User: What is the target, and where is the site?

Reply: It is a putative NUDIX hydrolase, possibly just one domain. The site spans several strands, neighbouring loops and a short helical stretch.

User: Here is the target: MSVKNFVRVIIQNEKGELLVIFEKKWNCWVFPGGKIEPNEAPLEAAKREAFEETNLVIEDLEIVAEKVFSGKNQSCIGYLVKVNRYSGEVKNKELEKIADIKFKQIDYEFAVNRLFYAIEF

And the starting binder, an 84-residue minibinder: SYEDILEHLMFFWYQSDEEDPKEFADLFTSILEELKKIPDFSKEELEMLLPILKKIAKYIDDPEAKKIIKAAIEMIEKALKEKQ

Here is the predicted structure of the unmutated complex.
Amino acid sequence: MSVKNFVRVIIQNEKGELLVIFEKKWNCWVFPGGKIEPNEAPLEAAKREAFEETNLVIEDLEIVAEKVFSGKNQSCIGYLVKVNRYSGEVKNKELEKIADIKFKQIDYEFAVNRLFYAIEF
Amino acid sequence: SYEDILEHLMFFWYQSDEEDPKEFADLFTSILEELKKIPDFSKEELEMLLPILKKIAKYIDDPEAKKIIKAAIEMIEKALKEKQ
Repeated sequence: MSVKNFVRVIIQNEKGELLVIFEKKWNCWVFPGGKIEPNEAPLEAAKREAFEETNLVIEDLEIVAEKVFSGKNQSCIGYLVKVNRYSGEVKNKELEKIADIKFKQIDYEFAVNRLFYAIEF
Repeated sequence: SYEDILEHLMFFWYQSDEEDPKEFADLFTSILEELKKIPDFSKEELEMLLPILKKIAKYIDDPEAKKIIKAAIEMIEKALKEKQ
């Protein structure tokens, strides 16, 4: 098994709402993101995943949290990336995996603590 | 500990799309062993774990993994009743 690290991105609009996607597999809302590919930096993965899932081009990125997640014999690192600037129009580009994408009013402190769980609201 | 269980569950969550079925079975067996320590967990810790396990149980089709997760859910539900 090839264990991969992953990223999640916080994209906030002018109204203070956070961008979330509804994943069909887990039947829940999560932040955009995914696994970091081999030879890819966390911020590169954040840009790629945001574009692949939501069509947004993100810039001015900052890692605001890291956490180690342990399996039996391996571990991975999750990175939470704050996005300070984005452009483009939101589009669902992964229809087979994502059922919906929208901006939702979510408390920022609650969202940061939810890096590690599904967001259900 | 509670943190160890949570980290194992989140590891499973983030790796699940590409996980070897054998790795999932080993992970769930490890979780079941940790859940024998449920009497030591706080009510708040158990209340956080329960919905995560229930959601994973709905997703997993492997009968062995599902059986292990359901056993963990039952242990937590029993422990929560005893802490009331």

How firm is the evidence?

Reply: Every structure and every shift in binding is a computed prediction, unconfirmed by measurement. Each round is compared with the template, the best design so far, beginning with your sequence, which has no reliable modelled pose.

User: What does K55E do, in the binder's third helix?

Reply: It comes out behind in the prediction. The charge reverses, but neither version settles convincingly on the target, so contacts cannot explain the result.

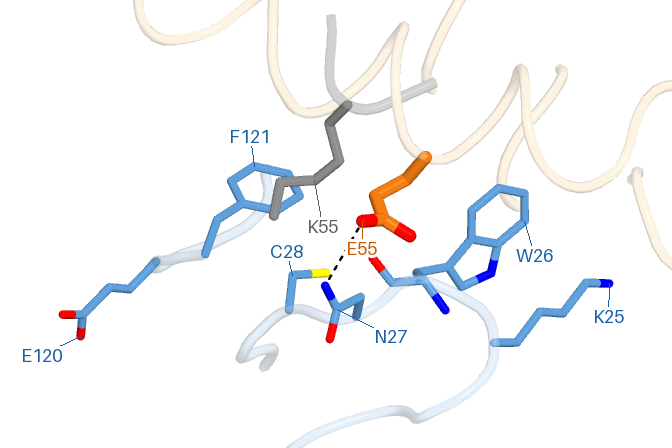
K55E near target Lys25, Trp26 and Asn27, with the old side chain gray, the new one orange and target residues blue. Only one of the repeated predictions is pictured each time, with dashes for its possible hydrogen bonds; the text follows the consensus of the predictions, so the two can differ.

User: And E7S, in the first helix?

Reply: The modelled interface improves, and this becomes the template. A credible pose now appears, with binder Ser7 hydrogen-bonding to the backbone of target Ser70. A small hydroxyl side chain may fit against that strand more easily than a long, charged glutamate.

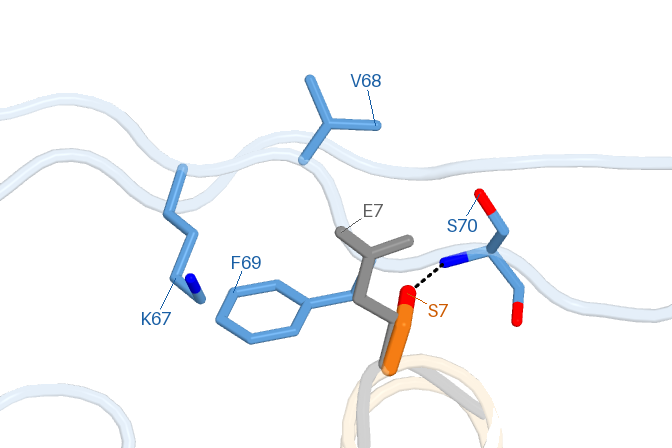
E7S beside target Lys67, Val68, Phe69 and Ser70.

User: What about Y14E?

Reply: That falls behind in the prediction. Binder Tyr14 rests against target Phe6, hydrogen-bonds to the backbone of target Phe116, and uses its own backbone to bond with target Lys35. With glutamate, the pose becomes unreliable, suggesting that this partly aromatic surface needs the ring.

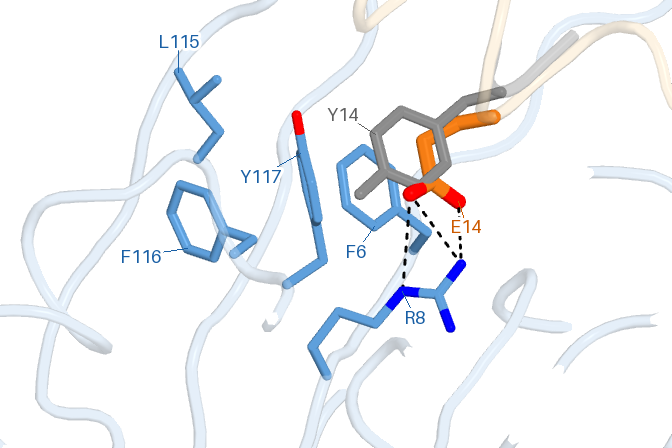
Y14E among target Phe6, Arg8, Phe116 and Tyr117.

User: How does I56P fare, in the third helix?

Reply: The modelled interface deteriorates. Binder Ile56 only grazes target Trp26, and proline makes no lasting contact. Binder Glu3 gains a salt bridge to target Lys67, but binder His8, Leu27 and Lys55 lose contacts with target Ser70, Gly71 and Asn27, respectively. Proline lacks the backbone hydrogen a helix needs, so it may distort the binder.

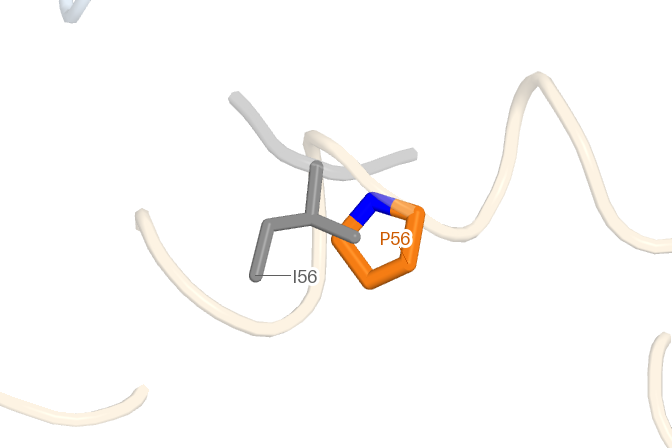
I56P, with the old binder laid onto the new pose and no target residue close enough to draw.

User: What happens with W13M, in the first helix?

Reply: It comes out ahead in the prediction and is kept. Binder Trp13 touches target Trp26, Cys28 and Ala118, while methionine retains only Trp26. However, binder Phe12 now reaches target Trp26, and binder Tyr14 meets target Tyr117 while losing its bond to Phe116. The slimmer, flexible side chain may let its neighbours settle better.

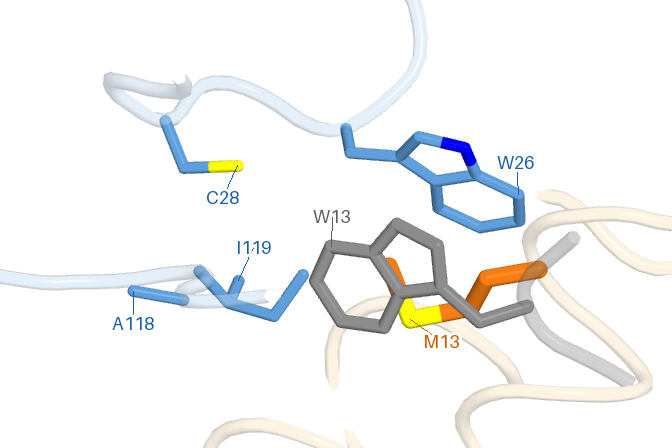
W13M next to target Trp26, Cys28 and Ala118.

User: Suppose D4Q, M10I and E19I go in together?

Reply: The modelled interface improves, and all three join the template. Binder position 4 has no steady contact either way. Ile10 lies against target Phe69 and Tyr117, as methionine did, and loop position 19 still brushes target Met1 and Val3. Elsewhere, binder Tyr14 gains a hydrogen bond to target Arg8, and binder Ile56 leans on target Trp26. No single substitution can take the credit.

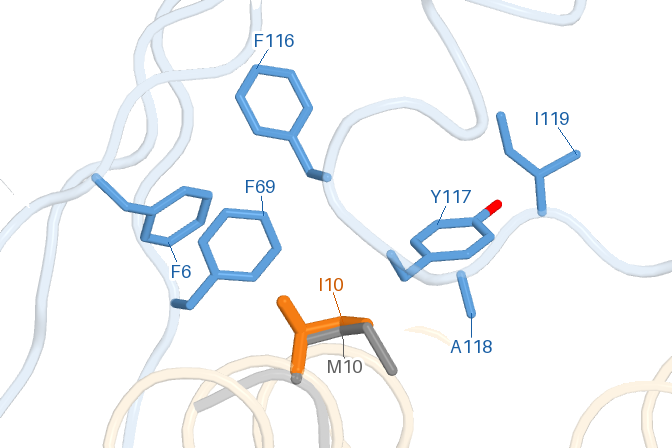
M10I with target Phe6, Phe69, Phe116 and Tyr117.

User: And F11I, also in the first helix?

Reply: This comes out far behind in the prediction. Binder Phe11 nestles among target Val3, Phe69, Ser70, Gly71, Gln74, Ser75 and Cys76, whereas isoleucine reaches only Phe69 and Gln74. Other contacts shift, with binder His8 losing its hold on target Ser70. Both side chains are hydrophobic, so the pocket probably depends on the ring's size and flat shape.

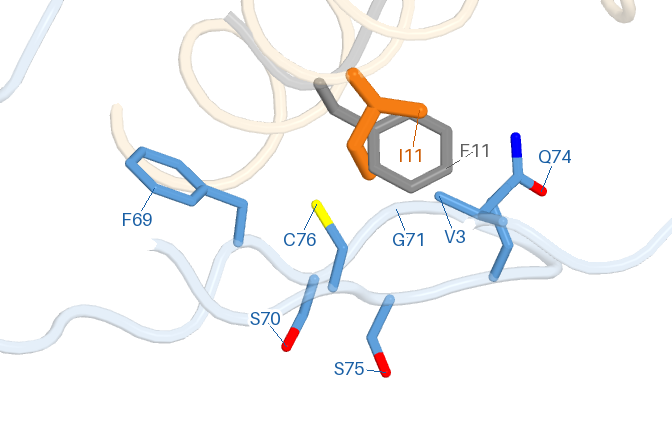
F11I among target Val3, Phe69, Gln74 and Cys76.

User: What does E18D do at the end of that helix?

Reply: The prediction puts it ahead, making it the template. Binder Glu18 packs against and forms salt bridges with target Lys4 and Lys35; the shorter aspartate keeps just the Lys35 bridge. Binder His8 moves from target Ser70 to Gly71, binder Ser30 meets target Lys72, and binder Ile56 leaves target Trp26. The local contacts alone do not explain the gain.

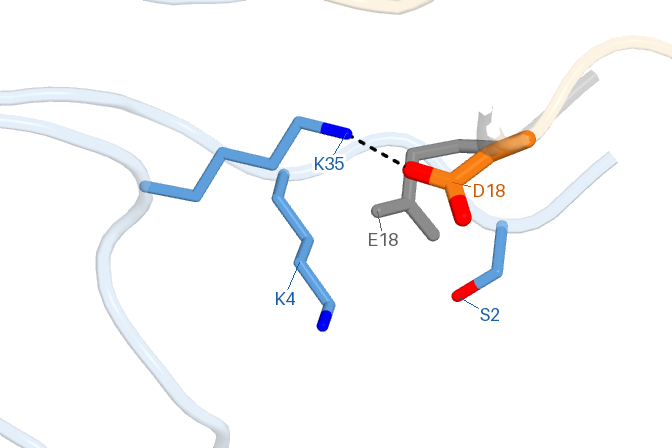
E18D near target Ser2, Lys4 and Lys35.

User: How about L6M, near the binder's N-terminus?

Reply: The modelled interface deteriorates sharply. Binder Leu6 has no steady target contact, while methionine reaches target Tyr117. Meanwhile, binder His8 and Ser30 come away from target Gly71 and Lys72. The new contact may come at the cost of how the whole binder sits.

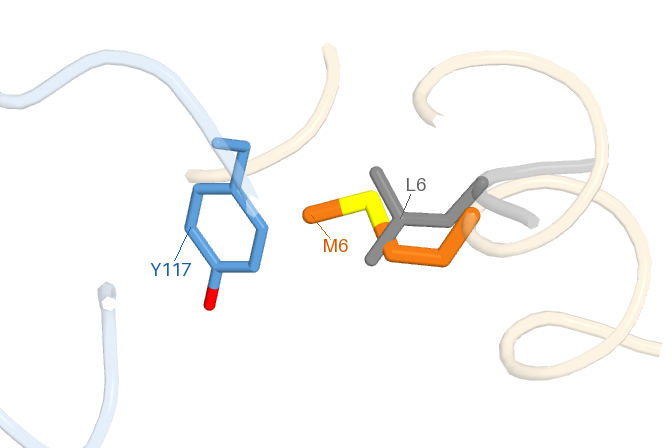
L6M beside target Tyr117.

User: And I52H, in the third helix?

Reply: It lands far behind in the prediction. Binder Ile52 makes no lasting target contact, but histidine presses on target Tyr117. Binder Lys55 picks up target Ala118 and loses its hydrogen bond to the Trp26 backbone, while binder Ser30 leaves target Lys72. A polar ring may disturb packing that isoleucine supports.

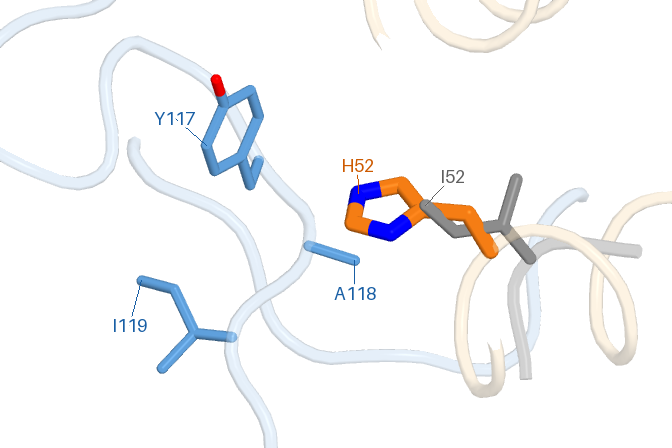
I52H near target Tyr117, Ala118 and Ile119.

User: What follows from H8Y?

Reply: The modelled interface deteriorates. Binder His8 touches target Gly71, and tyrosine adds target Ser70. Binder Ser30 swaps its packing against target Lys72 for a hydrogen bond. The larger ring might crowd this loop, though the contacts offer no clear reason.

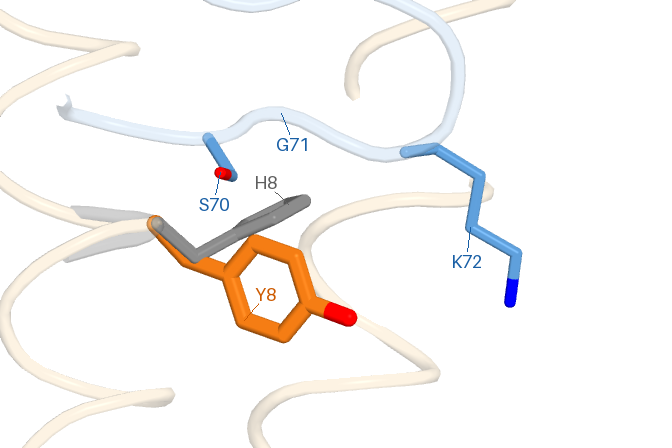
H8Y beside target Ser70, Gly71 and Lys72.

User: What about D26E, I38H and K55L together?

Reply: The combination comes out behind in the prediction. In the second helix, binder Asp26 forms a salt bridge with target Lys72, which glutamate merely skims, and position 38 stays clear of the target. Binder Lys55 rests on target Trp26 and hydrogen-bonds to the backbones of Trp26 and Asn27; leucine keeps the packing and adds target Phe121, but loses those bonds. Other contacts rearrange too, and this round cannot apportion blame.

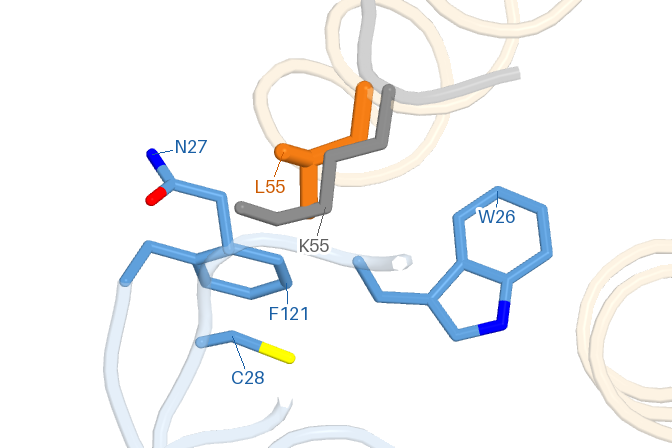
K55L with target Trp26, Asn27 and Phe121.

User: How does S16V do, in the first helix?

Reply: The prediction places it behind. Binder Ser16 hydrogen-bonds to target Lys25, whereas valine only brushes target Lys25 and Trp26. The contacts with target Gly71 and Lys72 made by binder His8 and Ser30 also go. Losing the hydroxyl is a plausible cause.

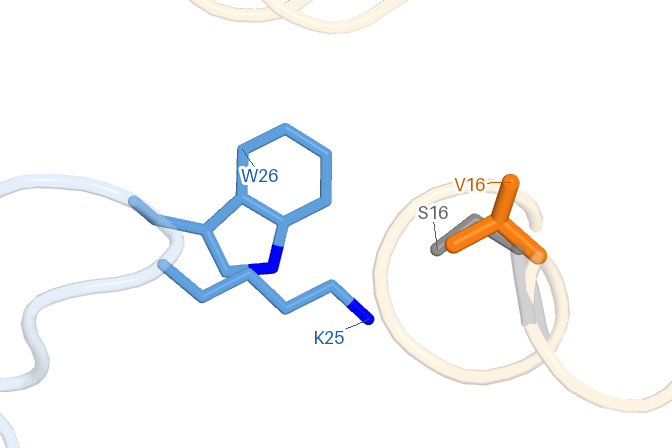
S16V next to target Lys25 and Trp26.

User: And M48N, in the third helix?

Reply: Here the modelled interface deteriorates. Binder Met48 lies against target Arg114, which asparagine hardly reaches. Binder Ile10 gains target Leu115, but the same Gly71 and Lys72 contacts disappear. A long nonpolar side chain probably suits the arginine's hydrocarbon stem better than a short amide.

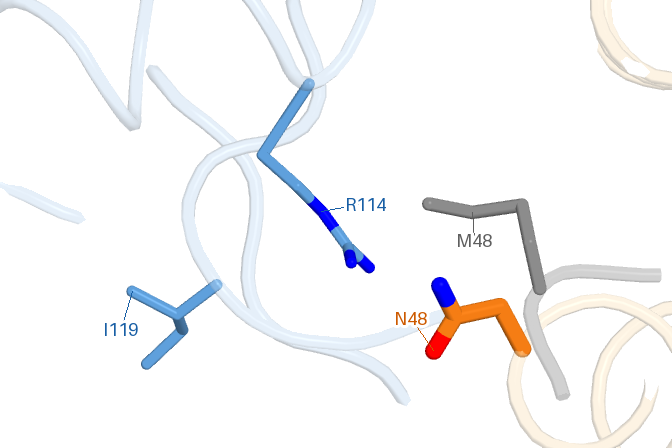
M48N near target Arg114 and Ile119.

User: What does K55L do alone?

Reply: It comes out behind in the prediction. Binder Leu55 touches target Trp26 and Phe121, and binder Ile52 also reaches Phe121, but lysine's bonds to the target's Trp26 and Asn27 backbones vanish, along with those Gly71 and Lys72 contacts. Lysine's amino group can donate hydrogen bonds to backbone carbonyls, and extra hydrophobic packing apparently cannot replace that.

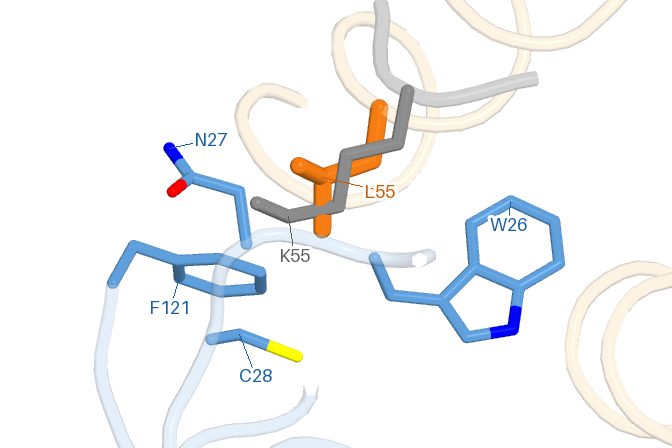
K55L among target Trp26, Asn27, Cys28 and Phe121.

User: And L6F?

Reply: The modelled interface deteriorates, though less than with methionine. Unlike leucine, the binder's new phenylalanine reaches target Tyr117. Binder Glu3 gains a salt bridge to target Lys67, but binder His8 slips from target Gly71 to Ser70, and binder Ser30 loses target Lys72. Both replacements suggest that reaching Tyr117 from here shifts the binder unfavourably.

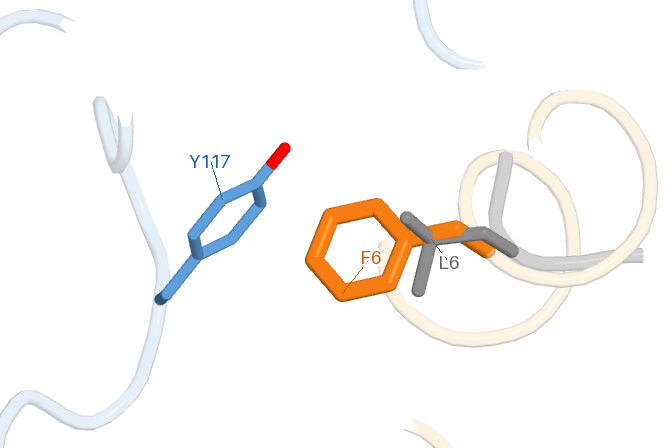
L6F beside target Tyr117.

User: Which design is best overall?

Reply: The template carrying D4Q, E7S, M10I, W13M, E18D and E19I comes out far ahead of the start in the prediction, with a confidently modelled interface.

Its sequence is: SYEQILSHLIFFMYQSDDIDPKEFADLFTSILEELKKIPDFSKEELEMLLPILKKIAKYIDDPEAKKIIKAAIEMIEKALKEKQ

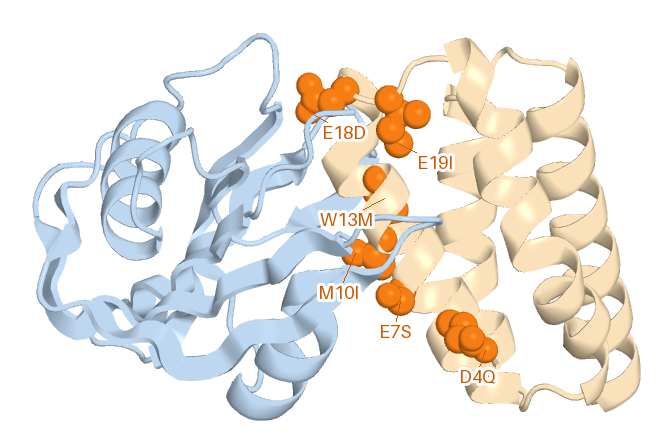
The final complex, with the target pale blue, the binder pale orange and side chains that differ from the start as orange spheres.

User: So what does this target want from a binder?

Reply: The predictions favor a first helix anchored by aromatics: binder Phe11 in the pocket around target Phe69 and Cys76, and Tyr14 against target Phe6 and Arg8. Nonpolar binder Ile10, Met13 and Met48 cover target Tyr117, Trp26 and Arg114, respectively.

Around these, they favor short polar side chains: binder Ser7 at the target's Ser70 backbone, Ser16 and Asp17 at target Lys25, Asp18 at target Lys35, and Asp26 at target Lys72. Binder Lys55 supplies a longer reach to the backbone of target Trp26 and Asn27.

They disfavor removing either aromatic anchor, trading hydrogen bonds for hydrophobic contact, enlarging binder His8, putting proline in the third helix, and reaching for target Tyr117 from binder positions 6 or 52.